The target is a RES domain-containing protein.

Target sequence: MPRVMTTRQLARENRRYASTGGVSECNSGQGFRPAFRDSATGVLYLSRSQNGSLAPFHCLDGLPTELVEARDPTGRVVAVKPTIEAGFERNGRFYTRAEAAAVVSQES

Starting minibinder sequence: SIKVRFLRPRGNVRDFVAEARGRSYLVEVYIKRKGKKWTYDVYFSDPVKEFEVKADEPLSEDEMKDAVRETVSEILN

All structures and effects on binding described here are computed predictions, not measurements.

## Variant 1: position 19

Mutating E to Q at position 19, in the binder's second strand, improves the modelled interface. E19 sits close to the target's D72, bringing two negative charges together. Glutamine has similar reach but is neutral, and it forms a hydrogen bond with D72. Relief of the repulsion probably explains the gain, and this variant becomes the running best.

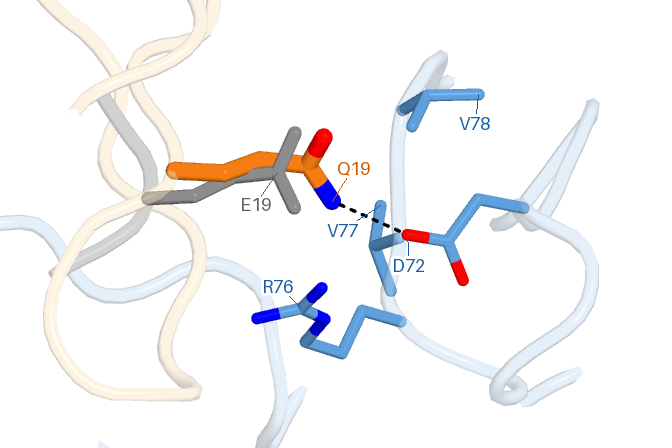
E to Q at position 19, with the old side chain in gray, the new one in orange and target residues D72, R76, V77 and V78 in blue. These views use one predicted model apiece and draw its polar contacts as dashes; the description keeps to bonds found in a majority of the models.

## Variant 2: position 28

With E to W at position 28, in the third strand, the design comes out far behind in the prediction. E28 forms a salt bridge with the target's R97, which tryptophan cannot preserve. Lost charge and added bulk may both matter, but the variant cannot be placed reliably on the target, so its contacts are unknown. E28 stays.

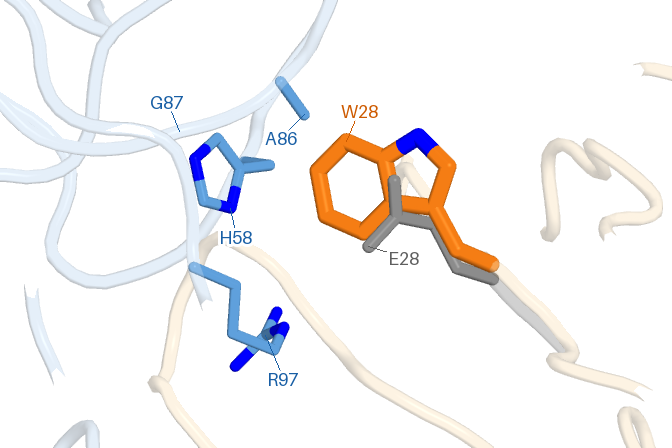
E to W at position 28, overlaid on the earlier pose, with target residues H58, A86, G87 and R97.

## Variant 3: position 23

Predicted binding is stronger after R to H at position 23, also in the third strand. The arginine only grazes the target's D61 and R76, and histidine is similarly peripheral, brushing these residues along with S49 and C59. Less positive charge near R76 could help, though such faint contacts do not establish a cause. H23 joins Q19 in the running best.

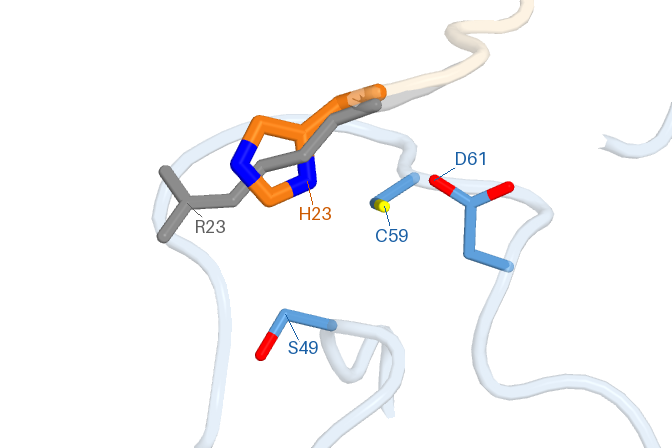
R to H at position 23, with target residues S49, C59 and D61.

## Variant 4: position 8

The mutation R to F at position 8, in the first strand, makes the modelled interface deteriorate sharply. The binder's R8 rests against the target's P82 and donates hydrogen bonds to the backbone of K81 and I84. A phenyl ring has no such donors, so an anchor is probably lost, although the variant yields no dependable pose to inspect. The arginine is retained.

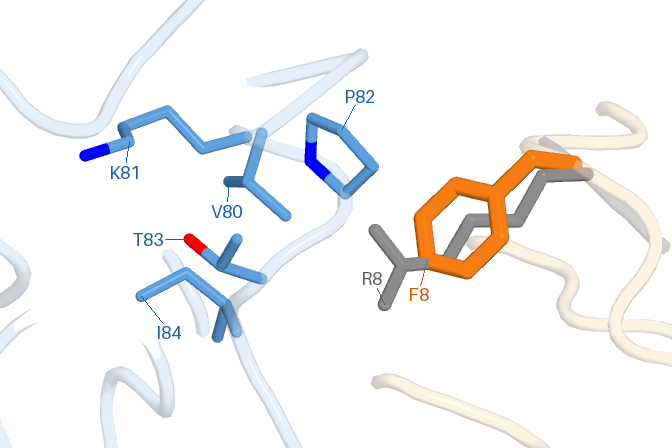
R to F at position 8, overlaid on the earlier pose, with target residues V80 to I84.

## Variant 5: position 17

Changing V to Q at position 17, in the second strand, weakens predicted binding. Valine lies against the target's L60 and V78, whereas glutamine keeps L60 and trades V78 for a hydrogen bond to the backbone of V77. Other contacts rearrange: the target's D72, for example, loses its bond to binder Q19 and gains a salt bridge with binder R5. This hydrophobic patch seems to prefer a compact nonpolar residue, and V17 is kept.

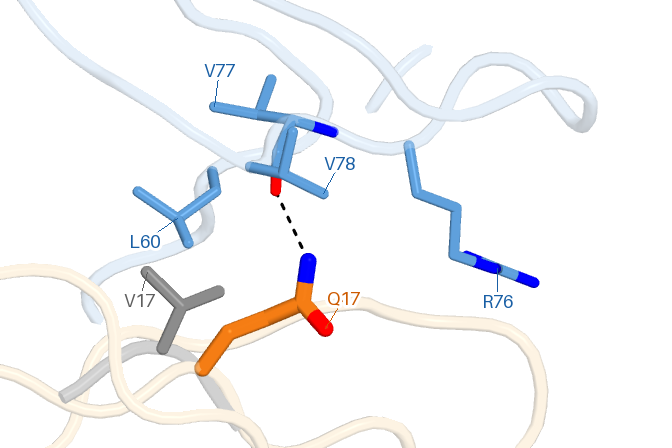
V to Q at position 17, with target residues L60, R76, V77 and V78.

## Variant 6: position 63

In the binder's helix, E to V at position 63 puts the design far behind in the prediction. Neither residue holds a consistent contact with the target, yet the binder shifts its placement. Valine's low helix propensity might disturb the fold, but the contacts themselves offer no explanation. The mutation is dropped.

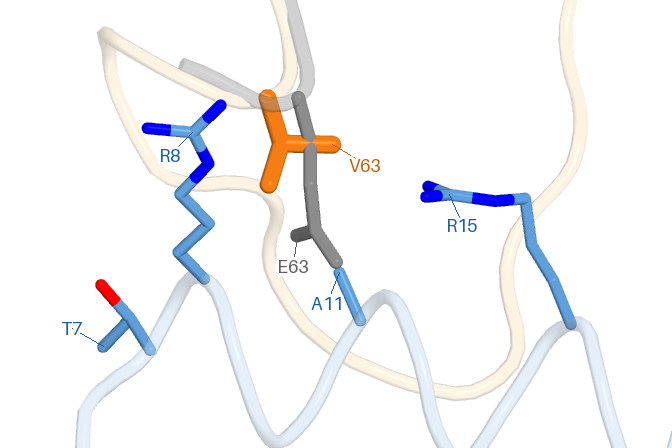
E to V at position 63, with the old binder overlaid on the new pose and target residues T7, R8, A11 and R15.

## Variant 7: position 26

Predicted binding is much weaker with L to Q at position 26, in the third strand. Leucine pairs through its backbone with the target's H58 and nestles against F36, L60 and A86. Glutamine preserves the pairing and still meets L60 and A86, but no longer F36. The likely cost is a polar amide in hydrophobic surroundings, and L26 remains.

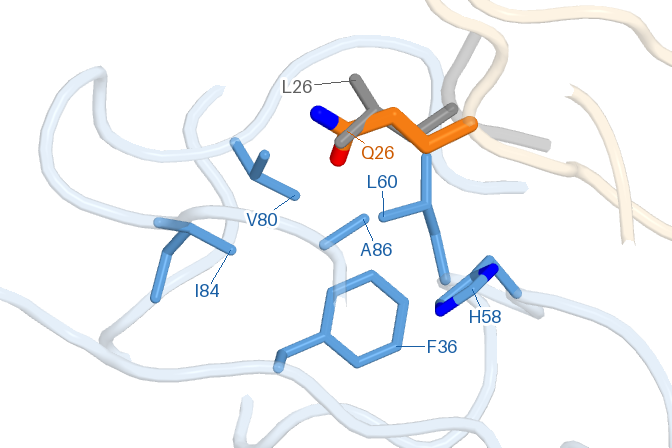
L to Q at position 26, with target residues F36, H58, L60, V80, I84 and A86.

## Variant 8: position 55

The mutation A to L at position 55, in the fifth strand, leaves predicted binding about the same. Alanine has no lasting contact, while the longer leucine reaches the target's L10. Binder R8 also gains a hydrogen bond to the backbone of target P82. These additions bring no clear advantage, and the running best is unchanged.

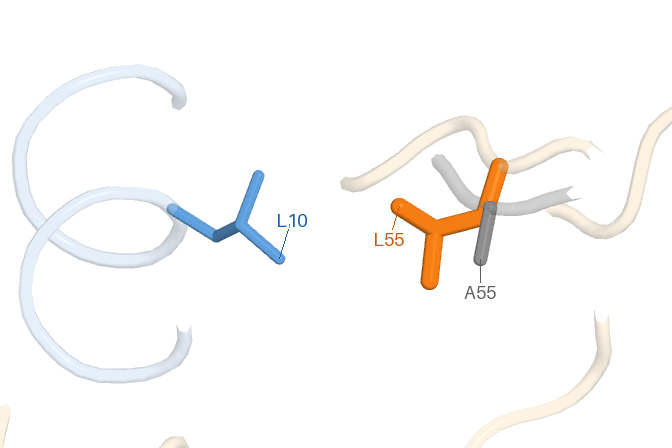
A to L at position 55, with the old binder overlaid on the new pose and target residue L10.

## Variant 9: position 51

On the same strand, F to R at position 51 comes out roughly level in the prediction. Neither the aromatic ring nor the charged side chain engages the target consistently in this comparison, which may be why so large a chemical change is tolerated. F51 is kept.

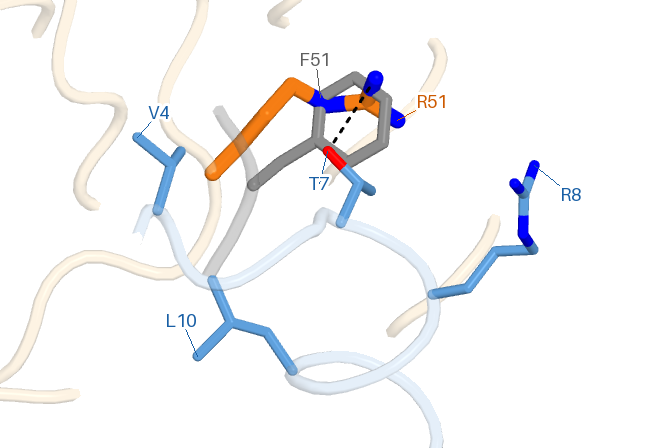
F to R at position 51, with target residues V4, T7, R8 and L10.

## Variant 10: position 50

A charge reversal in the fifth strand, E to R at position 50, comes out ahead in the prediction. Glutamate only brushes the target's R15, and arginine lightly skims A18, S19, G22 and V23.

The clearer changes lie elsewhere. Binder S45 gains hydrogen bonds to the side chain and backbone of target H58, and binder R8 gains one to the backbone of target P82. Meanwhile, binder L26 loses contact with target F36, and binder F44 loses its backbone bond to H58. The benefit may therefore be indirect. R50 is carried forward with Q19 and H23.

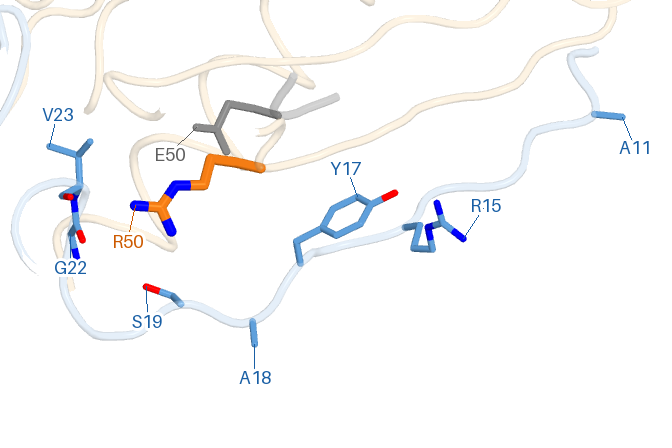
E to R at position 50, with target residues including R15, A18, S19, G22 and V23.

## Variant 11: position 54

The modelled interface is neither better nor worse for K to M at position 54, in the fifth strand. Lysine makes only glancing contact with the target's E13. Methionine forms a backbone-to-backbone hydrogen bond with the target's Q9, and binder L26 gains contact with target A86. Neither addition involves the new side chain, and the mutation is not retained.

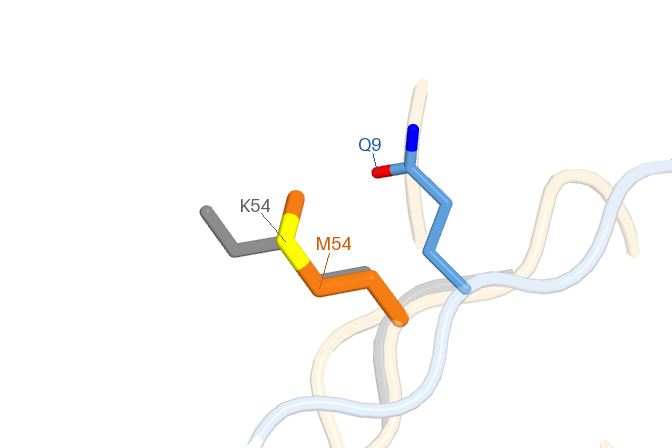
K to M at position 54, with the old binder overlaid on the new pose and target residue Q9.

## Variant 12: position 54

At the same site, K to Y at position 54 makes little difference to predicted binding. The pose moves, and a faint contact with the target's E13 gives way to one with T7. Binder L26 regains target F36, while binder P47 loses target F88 and A100. Position 54 appears indifferent among the side chains tried, and lysine stays.

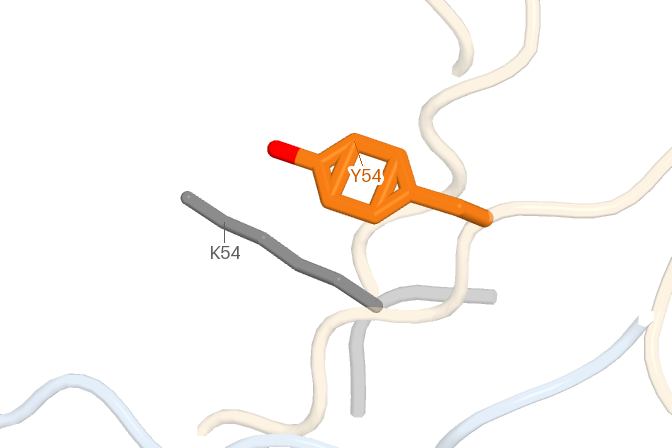
K to Y at position 54, with the old binder overlaid on the new pose and no target residue near enough to draw.

## Variant 13: position 52

With E to Y at position 52, also in the fifth strand, the prediction is about even with the running best. Glutamate scarcely meets the target's E13, N14 and Y17. Tyrosine lies against A11 and E13 and pairs with the backbone of A11, while the binder shifts and its E70 meets target L10. Closer contact with this region apparently adds little, so E52 remains.

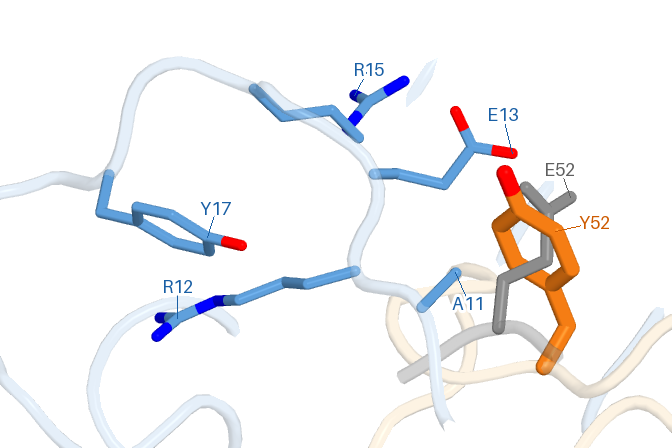
E to Y at position 52, with target residues A11, R12, E13, R15 and Y17.

## Variant 14: position 44

In the loop after the fourth strand, F to I at position 44 leaves predicted binding essentially unchanged. Both side chains press against the target's F57, and the isoleucine backbone adds a hydrogen bond to H58. Binder S45 exchanges its H58 contacts for a bond to the backbone of target P56, while binder S24 and L26 gain packing against target L60 and A86, respectively. These changes may offset one another, and F44 is kept.

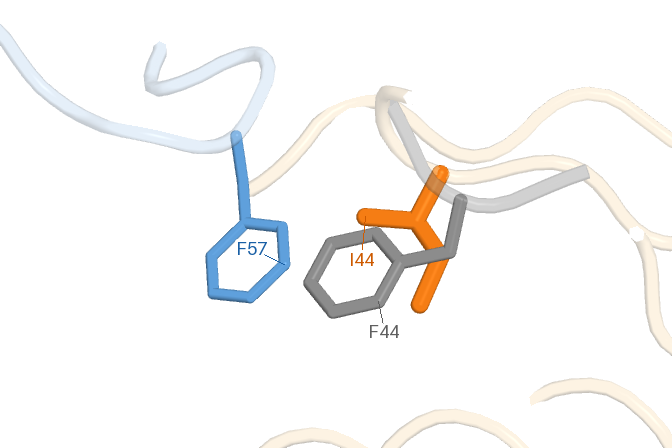
F to I at position 44, with target residue F57.

## Variant 15: position 19

The mutation Q to R at position 19 comes out about level in the prediction. Arginine replaces the hydrogen bond to the target's D72 with a salt bridge and lies against both D72 and R76. Binder L26 and E57 also pick up target A86 and R3, respectively. Since neutral and positive residues fare alike, removing the original negative charge seems to be what matters. Q19 stays.

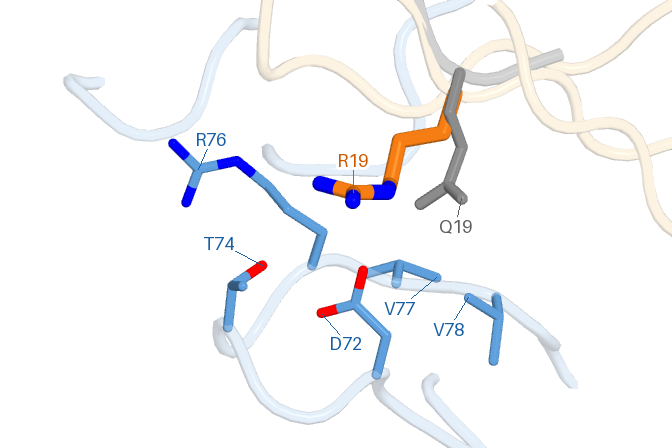
Q to R at position 19, with target residues D72, T74, R76, V77 and V78.

## Variant 16: position 44

Predicted binding holds steady with F to L at position 44. Like isoleucine, leucine keeps the contact with the target's F57 and adds a backbone hydrogen bond to H58, and binder S45 again moves from H58 to the backbone of target P56. A sizeable hydrophobic side chain thus appears sufficient here, aromatic or not. The running best keeps phenylalanine.

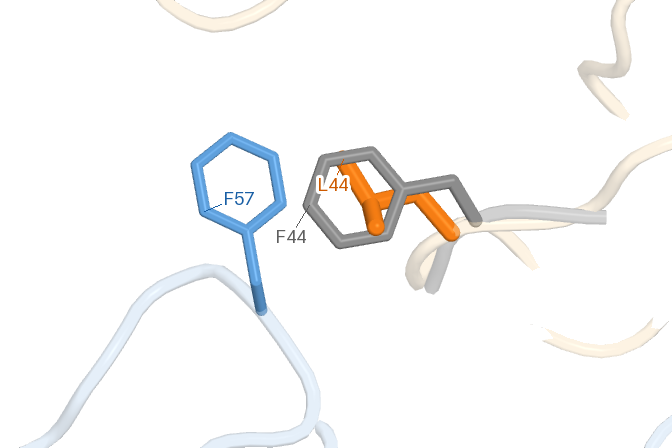
F to L at position 44, with target residue F57.

## Variant 17: position 46

In the same loop, D to F at position 46 brings no clear gain or loss in the modelled interface. In the running best, aspartate only grazes the target's V23, C26, F88 and R97. Phenylalanine spreads across E25, N27, S28, F32, R33, P34 and F88. However, the binder shifts, and its P47 loses target F88 and A100. The new packing may simply substitute for the old, and the mutation is not adopted.

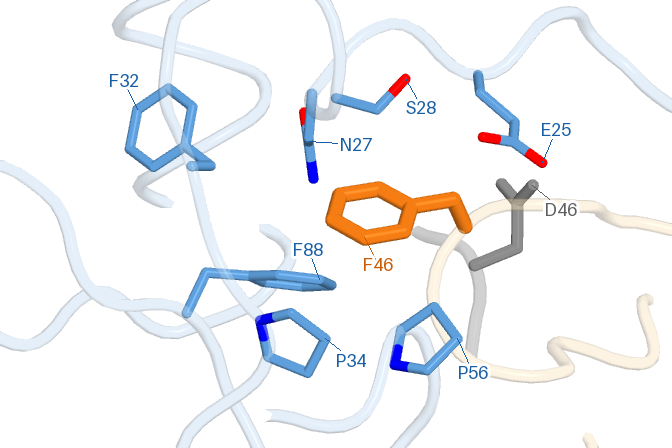
D to F at position 46, with target residues E25, N27, S28, F32, P34, P56 and F88.

## Variant 18: position 26

After L to S at position 26, the modelled interface deteriorates greatly. Serine keeps the backbone pairing with the target's H58 and still touches L60, but binder S45 loses its hydrogen bonds to H58 and binder P47 loses target A100. Both glutamine and serine preserve the pairing yet fare poorly, which suggests that leucine's hydrophobic bulk is needed. L26 is retained.

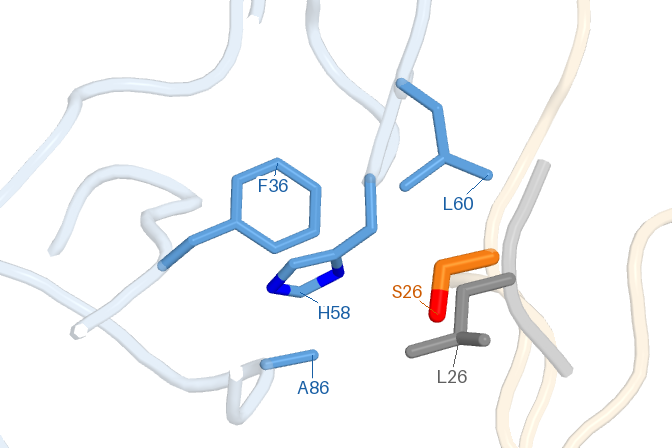
L to S at position 26, with target residues F36, H58, L60 and A86.

## The resulting design

The overall best combines E to Q at position 19, R to H at position 23 and E to R at position 50. It comes out far ahead of the start in the prediction, and its interface is modelled with confidence.

Final sequence: SIKVRFLRPRGNVRDFVAQARGHSYLVEVYIKRKGKKWTYDVYFSDPVKRFEVKADEPLSEDEMKDAVRETVSEILN

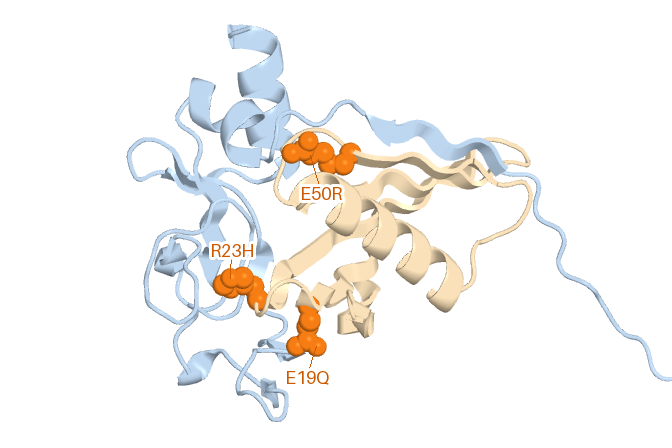
The whole final complex, with the target in pale blue, the binder in pale orange and side chains that differ from the start as orange spheres.

## What the predictions favor

The predictions favor a binder whose third strand pairs with the target backbone, binder S24 with L60 and binder L26 with H58. Beside target L60, they prefer leucine at position 26 and valine at 17. Arginine at 8 supplies hydrogen bonds to the target backbone at K81, P82 and I84, and a neutral or positive residue at 19 suits target D72. Binder Y25, F44, I75 and L76 gather around target F57, with F, I or L all serving at 44. H23 and R50 are favored for less certain reasons.

The changes to avoid are polar residues at 17 or 26, a negative charge at 19, valine at 63, and bulky aromatics at 8 or 28, even though the E28 salt bridge is not among the final contacts. Extra contacts from positions 46, 52, 54 and 55 bring no clear predicted benefit. The priority appears to be preserving the hydrophobic packing and backbone hydrogen bonds while keeping like charges apart.